User: The target is a helix-turn-helix domain-containing protein from Gammaproteobacteria: MKHINSLSTTVSHLPGPQRLIRICEMLDLLNCSRTTLYRWVISGEFPAPKKRAGRTMGWTVTQYQQWLDNCC
The starting binder is an antibody Fv: VH: EVQLVQSGAEVKKPGESLKISCKGSGYNFTNSYIAWVRQMPGKGLEWMGMIFPRTSIIRYSPSFQGQVTISADKSITTAYLQWSSLKASDTAMYYCARNDLDSDDLKIYWGQGTLVTVSS VL: DIVMTQTPLSSPVTLGQPASISCRSSQSLSNDYVKNDLSWLQQRPGQPPRLLIYKGSNRASGVPDRFSGSGAGTDFTLKISRVEAEDVGVYYCMQLLSLPWTFGGGTKVEIK

Folding the sequences together gives this model.
């Protein structure tokens, strides 16, 4: 019996790509300047974004929601 | 008008404790950070660390980590710098500085300074 | 830590003549968020520091236009086009890109 369920299940069990909130979108959400967002990140006031090869990719919606729940 | 008013000059002996203050007025105390800066006699400026009063998050310069304590009391809009045991090398001018997080200009407001003298 | 190297250490200047102060950082003061995150401060004798220039070239509110900042990356310059008596003091560059925030060693401007 082939593992057709395994292949289909693997695709179904993989978490879908979680949308990343990019810097510009985050600025709109927070209504703050780019410099303010940066200061918050390096100080720990705001969560660190996901990075790839040293480049800022953005934040997950989960990261943003958790920050809202804990601070706001 | 934004004001940062620091506590008065202190003359202390080695081994004594000290807590100096920086009281802010004329701004949203919780929507900014308060930094402490040391200037030793005849020397330049050294960033010691900062506190975000809203969340009480503190960041220290590695040179000052474990040497001082930074804190704040939101109810009286005051930040503090504290030593548990002063050394003669702590003799310096200490400034507090506020950074406005609500603008790109990042206006920096400075207290008048607190002179701390530690001598036998 | 980002090291800030400031030259000259002392700048005696004739009234009305220009002054130029250099600041070099050990790494670029730009990243994905901010560009040229360097400030210039003035400290007059017996006074706390005062912000002159932010983000390399932007004059702070109330700063006379004889003060100008230029540069990018790791090399920055503060210029005073015509030095006045009130410009006597020590000038510092400060990087705001990476903790700990660090200062240059200072440049004393005085009238000769």
């Amino acid at each position: 019996m082939k593992h057709i369920n395994s292949l289909s299940t693997t695709v179904s069990h993989l978490p879908g790509p979680q949308r990343l909130i990019r810097i510009c979108e985050m600025l709109d959400l927070l209504n703050c300047s780019r410099t303010t967002l940066y200061r918050w990140v390096i100080s720990g006031e705001f969560p660190a974004p996901k990075k790839r090869a040293g480049r800022t990719m953005g934040w997950t919606v989960t990261q943003y929601q958790q920050w809202l729940d804990n601070c706001c | 008008e934004v004001q940062l008013v620091q506590s008065g000059a202190e003359v202390k002996k080695p081994g004594e404790s000290l807590k100096i203050s920086c009281k802010g007025s004329g701004y949203n105390f919780t929507n900014s950070y308060i930094a402490w800066v040391r200037q030793m006699p005849g020397k330049g400026l050294e960033w010691m660390g900062m506190i975000f009063p809203r969340t009480s998050i503190i960041r220290y310069s590695p040179s000052f980590q474990g040497q001082v304590t930074i804190s704040a009391d939101k109810s009286i809009t005051t930040a503090y710098l504290q030593w548990s045991s002063l050394k003669a090398s702590d003799t310096a001018m200490y400034y507090c500085a506020r950074n406005d997080l609500d603008s790109d200009d990042l206006k920096i407001y400075w207290g008048q300074g607190t002179l701390v003298t530690v001598s036998s | 830590d980002i090291v800030m190297t400031q030259t000259p250490l002392s700048s005696p200047v004739t009234l009305g003549q220009p002054a130029s102060i250099s600041c070099r950082s050990s790494q670029s003061l730009s990243n994905d968020y901010v560009k040229n995150d360097l400030s210039w401060l003035q400290q007059r004798p017996g006074q706390p520091p005062r912000l002159l220039i932010y983000k390399g070239s932007n004059r702070a509110s109330g700063v006379p236009d004889r003060f100008s900042g230029s540069g990018a990356g790791t090399d920055f310059t503060l210029k005073i086009s015509r030095v006045e008596a009130e410009d006597v003091g020590v000038y510092y560059c400060m990087q705001l890109l990476s903790l700990p925030w660090t200062f240059g060693g200072g440049t004393k401007v005085e009238i000769k």
Where do they meet?

Expert: Mainly along target residues S33 to E45, a largely helical stretch, with further contacts at I23, T56 and W59. The binder's heavy and light chains take the prefixes H: and L:, target residues take none, and numbering is sequential along each chain. The structures, and whether a swap strengthens, weakens or preserves binding, are computed rather than measured.

User: Does L:L99I make this binder stickier to the target?

Expert: No, it is predicted to be about equally sticky. Leucine and isoleucine are similar in bulk, and either rests against target I42 from this CDR-L3 position. The starting design remains the current lead.

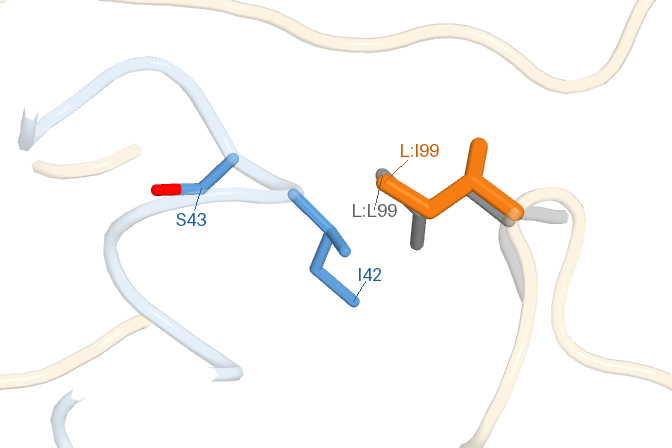
L:L99I beside target I42 and S43, with the old side chain gray, the new one orange and target residues blue. Here and below, any dashes link polar atoms that lie close in one sampled model; the discussion ignores those that don't recur across predictions.

User: Does L:V34G hurt binding?

Expert: Yes, it hurts predicted binding. The CDR-L1 valine lies against target T35 and Y38, while the mutant cannot be placed reliably. Glycine has no side chain to cover that surface and may also loosen the loop. Valine stays.

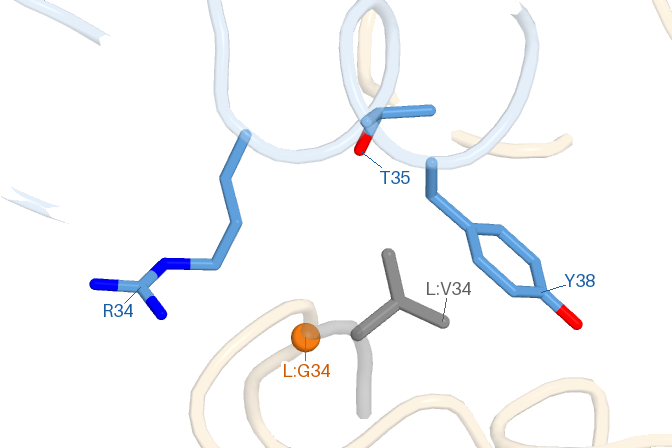
L:V34G with target R34, T35 and Y38.

User: Does binding rise after L:D32E?

Expert: No, computed binding stays flat. The CDR-L1 aspartate hydrogen-bonds to both the side chain and backbone of target T56, and through its own backbone to R34. The longer glutamate gives up the bond to the T56 backbone but reaches I23, apparently an even trade. The swap is not kept.

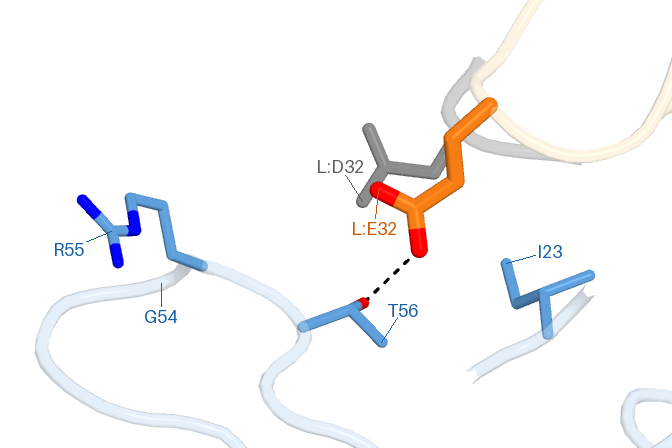
L:D32E with target I23, G54, R55 and T56.

User: If we introduce L:L96F, should we expect the binder to improve?

Expert: No, expect no meaningful change. This CDR-L3 position exchanges a backbone hydrogen bond to target R39 for packing against it. Nearby, L:V34 no longer leans on Y38, nor L:K55 on T35. The ring may merely repay those losses, and leucine stays.

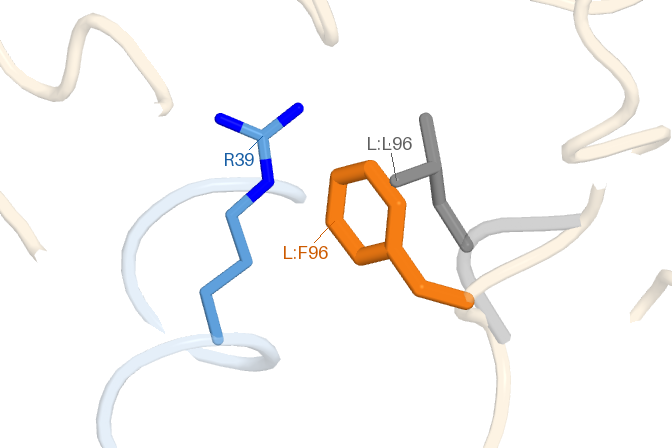
L:L96F with target R39.

User: Does L:L99V make the binder stickier?

Expert: No, it is predicted to be less sticky. Leucine touches target I42, but this mutant's placement is too uncertain to describe. Since isoleucine is tolerated, valine may simply be too small to cover I42 well. The current lead stands.

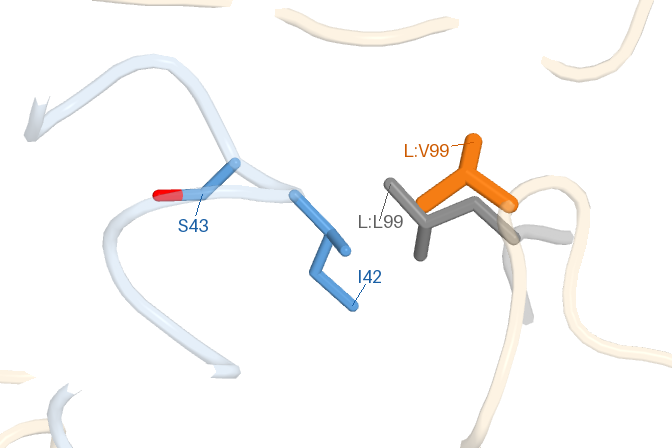
L:L99V with target I42 and S43.

User: Does H:I57T hurt binding?

Expert: No, modelled binding is essentially unchanged. The CDR-H2 isoleucine sits against target G44 and E45, whereas threonine hydrogen-bonds to E45. Elsewhere, H:D104 loses its bond to S33. A polar contact seems to serve about as well as a nonpolar one here, and isoleucine stays.

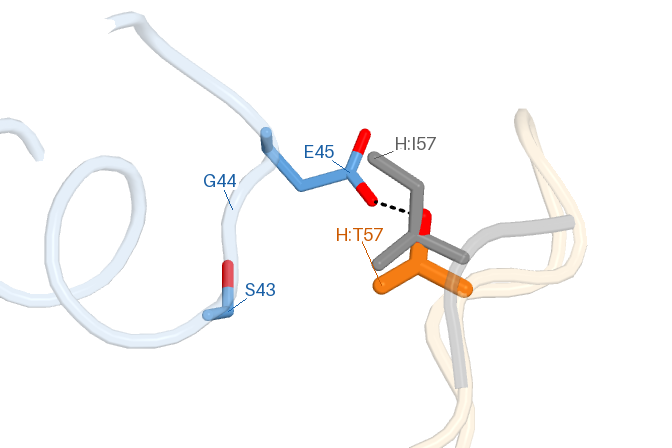
H:I57T with target S43, G44 and E45.

User: Does binding rise after L:Y33F?

Expert: Yes, predicted binding rises sharply. The CDR-L1 tyrosine nestles among target I23, L37, Y38 and W59, with a backbone hydrogen bond to R34. Phenylalanine keeps all of this and adds P49 and T56, while H:F52 gains contact with W40. Burying a hydroxyl without a partner is costly, so removing it probably lets the ring settle into this largely hydrophobic pocket. This mutant becomes the current lead.

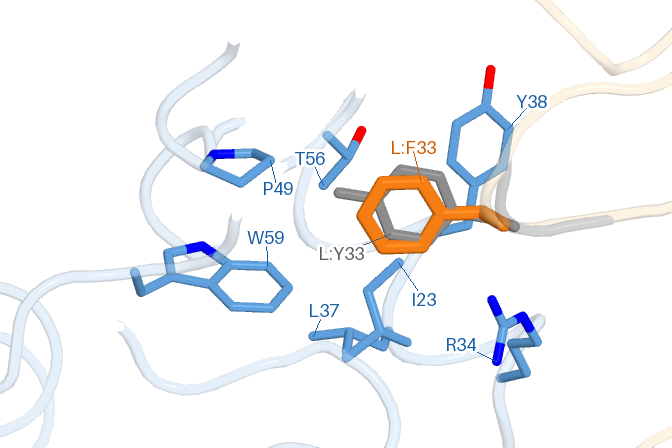
L:Y33F with target I23, R34, L37, Y38, P49, T56 and W59.

User: If we add H:D105G, should we expect an improvement?

Expert: Yes, improvement is expected. The CDR-H3 aspartate has no consistent target contact, whereas glycine makes a backbone hydrogen bond to T36. H:N99 gains a bond to R39, the H:D104 backbone gains one to S33, and L:F33 packs against R34. In exchange, H:R54 loses its salt bridge to E45, and H:M50 and H:R59 stop packing against S43. Glycine's flexibility may let the loop fit the helix better. The current lead now carries both swaps.

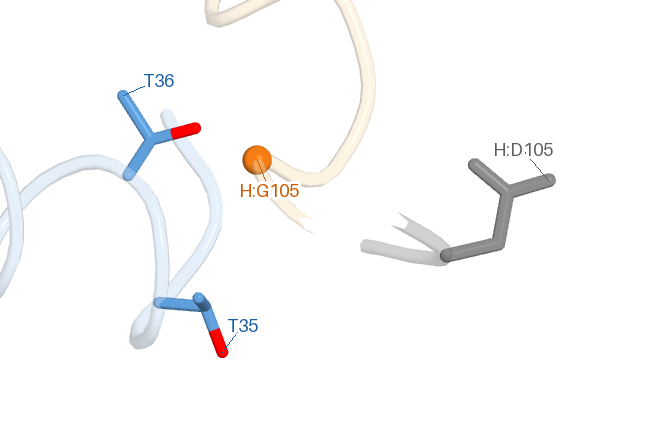
H:D105G with target T35 and T36, the old binder overlaid on the new pose.

User: Does L:L96V make it stickier?

Expert: No, it is modelled as less sticky. Both residues touch target R39 and bond to it through their backbone, so the local contacts do not explain the decline. Elsewhere, the H:L101 backbone bond to T36 and the L:F33 packing against R34 disappear, perhaps reflecting a shifted fit. Leucine stays.

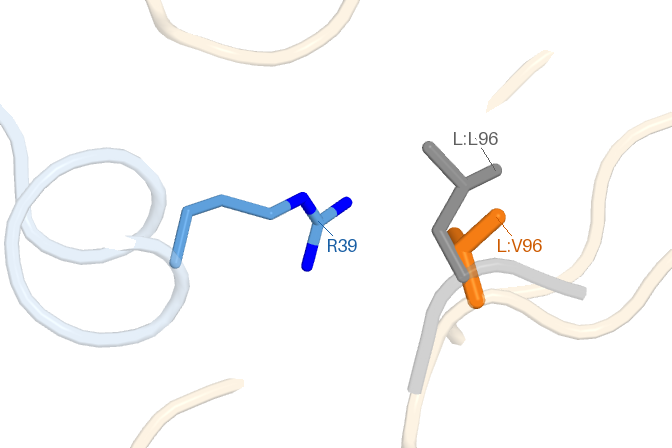
L:L96V with target R39.

User: Does L:F33T hurt binding?

Expert: Yes, it is predicted to hurt. Threonine keeps the backbone bond to target R34 and contact with Y38, but loses the ring's packing against I23, R34, L37 and W59. The H:L101 bond to T36 also goes, though H:R54 regains E45 and L:K55 rests against T35. A small polar side chain probably leaves the pocket underfilled. Phenylalanine stays.

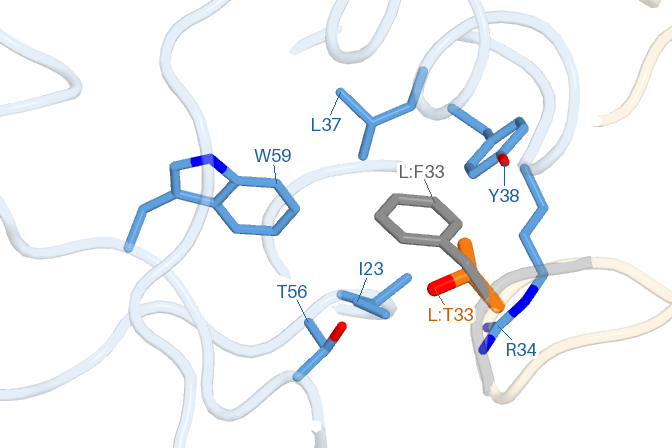
L:F33T with target I23, R34, L37, Y38, T56 and W59.

User: Does binding rise after L:D37W?

Expert: No, computed binding falls. The CDR-L1 aspartate forms a salt bridge with target R39, while tryptophan lies against T35 and Y38 instead. H:Y33 loses its bond to the R39 backbone, H:L101 shifts its packing from R39 to T36, and H:D104 loses its bond to S33. Added bulk seems a poor substitute for pairing with the arginine's charge, so aspartate stays.

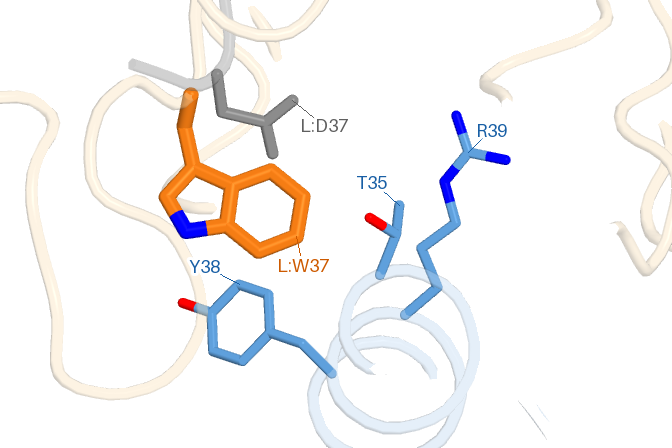
L:D37W with target T35, Y38 and R39.

User: Should we expect L:V34L to improve the binder?

Expert: No, expect no meaningful change. In the current lead, valine touches target Y38. Leucine also reaches R34 and T35, and H:L101 gains packing against T36. Taken with the glycine mutant, this suggests that a hydrophobic side chain helps here but valine is already enough. The swap is not kept.

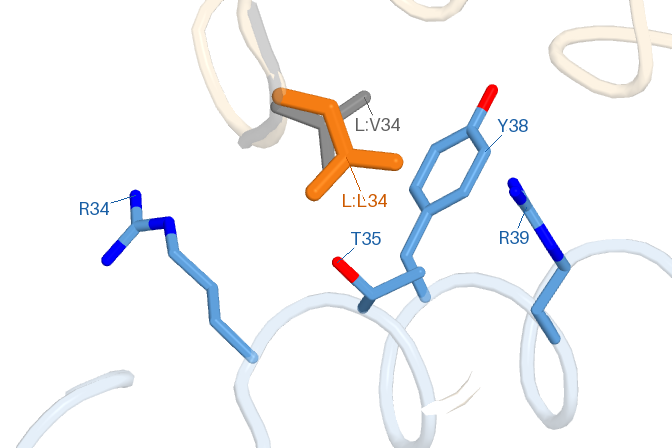
L:V34L with target R34, T35, Y38 and R39.

User: Does H:L101E make the binder stickier?

Expert: No, the prediction is less sticky. The CDR-H3 leucine rests against target R39 and W40 and bonds to T36 through its backbone. Glutamate only grazes S33 and T36. H:Y33 also loses its hold on R39 and its bond to S43, although CDR-H2 regains contacts with S43 and E45. This spot seems to want nonpolar cover, despite the nearby positive charge. Leucine stays.

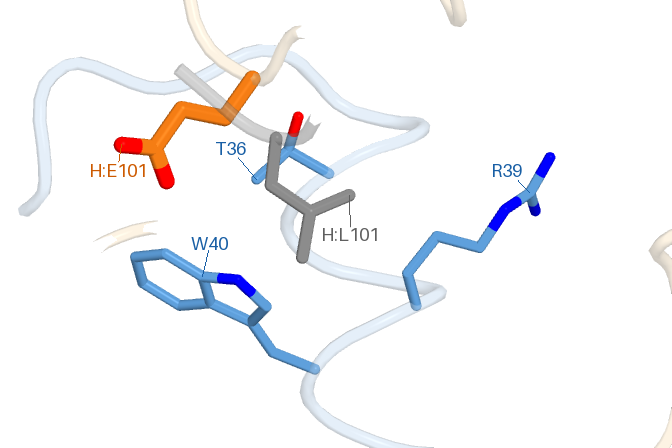
H:L101E with target T36, R39 and W40.

User: Does H:D104S hurt binding?

Expert: No, predicted binding is essentially unchanged. Either residue bonds to target S33 through the CDR-H3 backbone, which may be why the side chain matters little. H:M50 gains contact with S43, H:R54 with E45 and H:L101 with T36, while H:R59 loses its bond to the I42 backbone. The current lead stands.

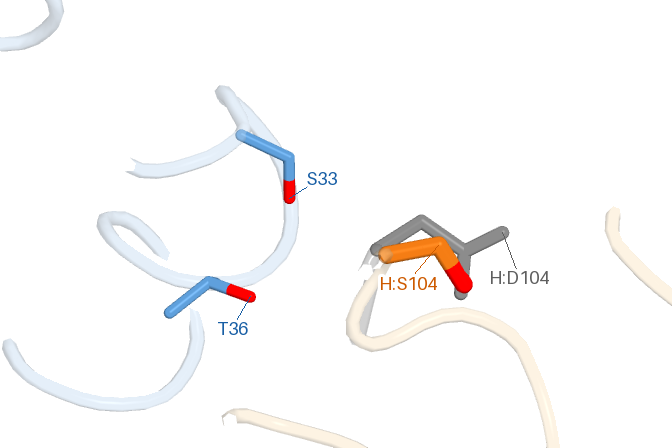
H:D104S with target S33 and T36.

User: Does binding rise after L:N31Y?

Expert: No, modelled binding falls steeply. The CDR-L1 asparagine hydrogen-bonds to target Y38. Tyrosine bonds to K51 instead, and H:M50 gains contact with S43. The compact amide probably suits the space beside Y38 better than a large ring, though the contacts alone do not explain so large a drop. Asparagine stays.

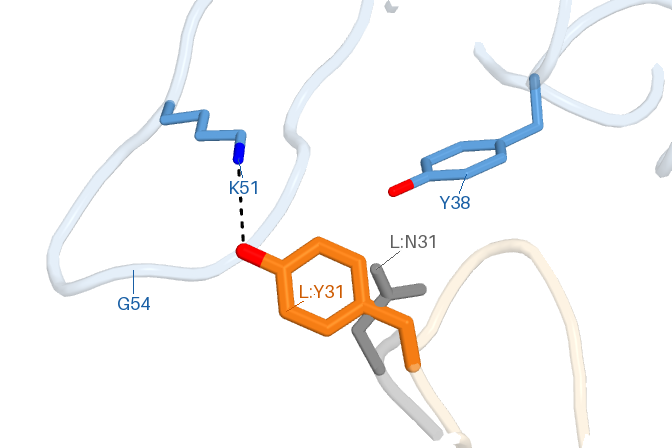
L:N31Y with target Y38, K51 and G54.

User: If we introduce H:F52A, should we expect an improvement?

Expert: Yes, improvement is expected. Both residues touch target E45 from CDR-H2. With alanine, H:Y33 gains a hydrogen bond to E45, H:R54 regains its salt bridge there, and H:M50 meets S43. Meanwhile, H:L101 and H:G105 lose their backbone bonds to T36, as does H:D104 to S33. The benefit may come from neighbors rearranging around E45. This mutant becomes the current lead.

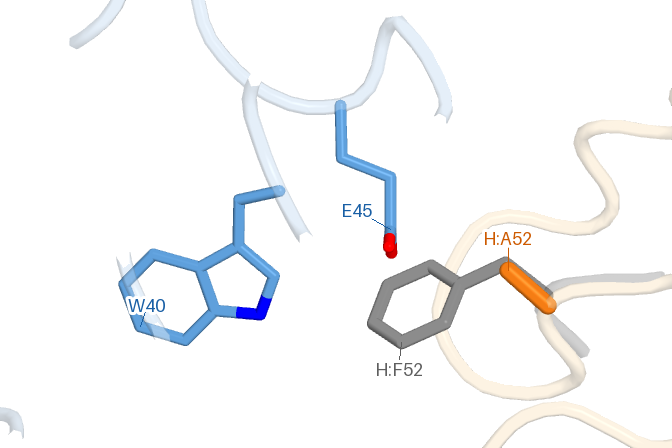
H:F52A with target W40 and E45.

User: Does H:A52Y make it stickier?

Expert: No, it is predicted to be about equally sticky. Tyrosine still touches target E45 and adds packing and a hydrogen bond with W40, but H:Y33 loses its E45 contacts and H:M50 leaves S43. Small size alone therefore cannot explain alanine's advantage over phenylalanine. Tyrosine's hydroxyl may compensate for what a ring displaces. Alanine stays.

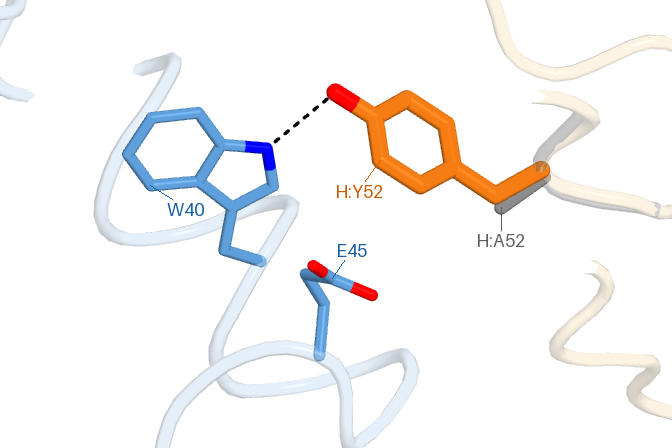
H:A52Y with target W40 and E45.

User: Which design comes out best overall?

Expert: The one carrying L:Y33F, H:D105G and H:F52A. It is predicted to bind far better than the start, and its interface is modelled with confidence.
Its sequence is: VH: EVQLVQSGAEVKKPGESLKISCKGSGYNFTNSYIAWVRQMPGKGLEWMGMIAPRTSIIRYSPSFQGQVTISADKSITTAYLQWSSLKASDTAMYYCARNDLDSDGLKIYWGQGTLVTVSS VL: DIVMTQTPLSSPVTLGQPASISCRSSQSLSNDFVKNDLSWLQQRPGQPPRLLIYKGSNRASGVPDRFSGSGAGTDFTLKISRVEAEDVGVYYCMQLLSLPWTFGGGTKVEIK

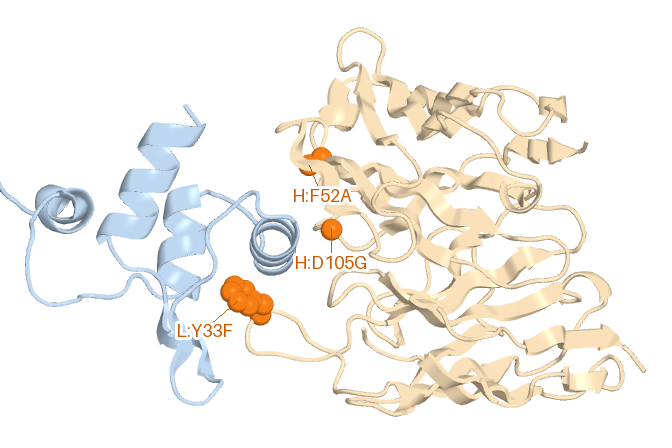
The whole final complex, with the target pale blue, the binder pale orange and side chains that differ from the start as orange spheres.

User: What does this target want from a binder?

Expert: The predictions favor phenylalanine at L:33, filling the pocket lined by target I23, L37, Y38, P49, T56 and W59. Around Y38, they favor a compact hydrogen-bonding asparagine at L:31 and valine or leucine at L:34. Target R39 is best served by a negative charge at L:37, with leucine at H:101 and leucine or phenylalanine at L:96 alongside. Target I42 suits leucine or isoleucine at L:99.

On the heavy chain, they favor glycine over aspartate at H:105, and alanine or tyrosine over phenylalanine at H:52. In the best design, H:Y33, H:R54 and H:T55 supply polar partners for E45. L:32, H:57 and H:104 each tolerate the one alternative tried.

The predictions argue against tyrosine or threonine in the L:33 pocket, bulky aromatics in place of L:N31 or L:D37, and a negative charge at H:101. They also disfavor trimming L:34 to glycine, or L:96 or L:99 to valine.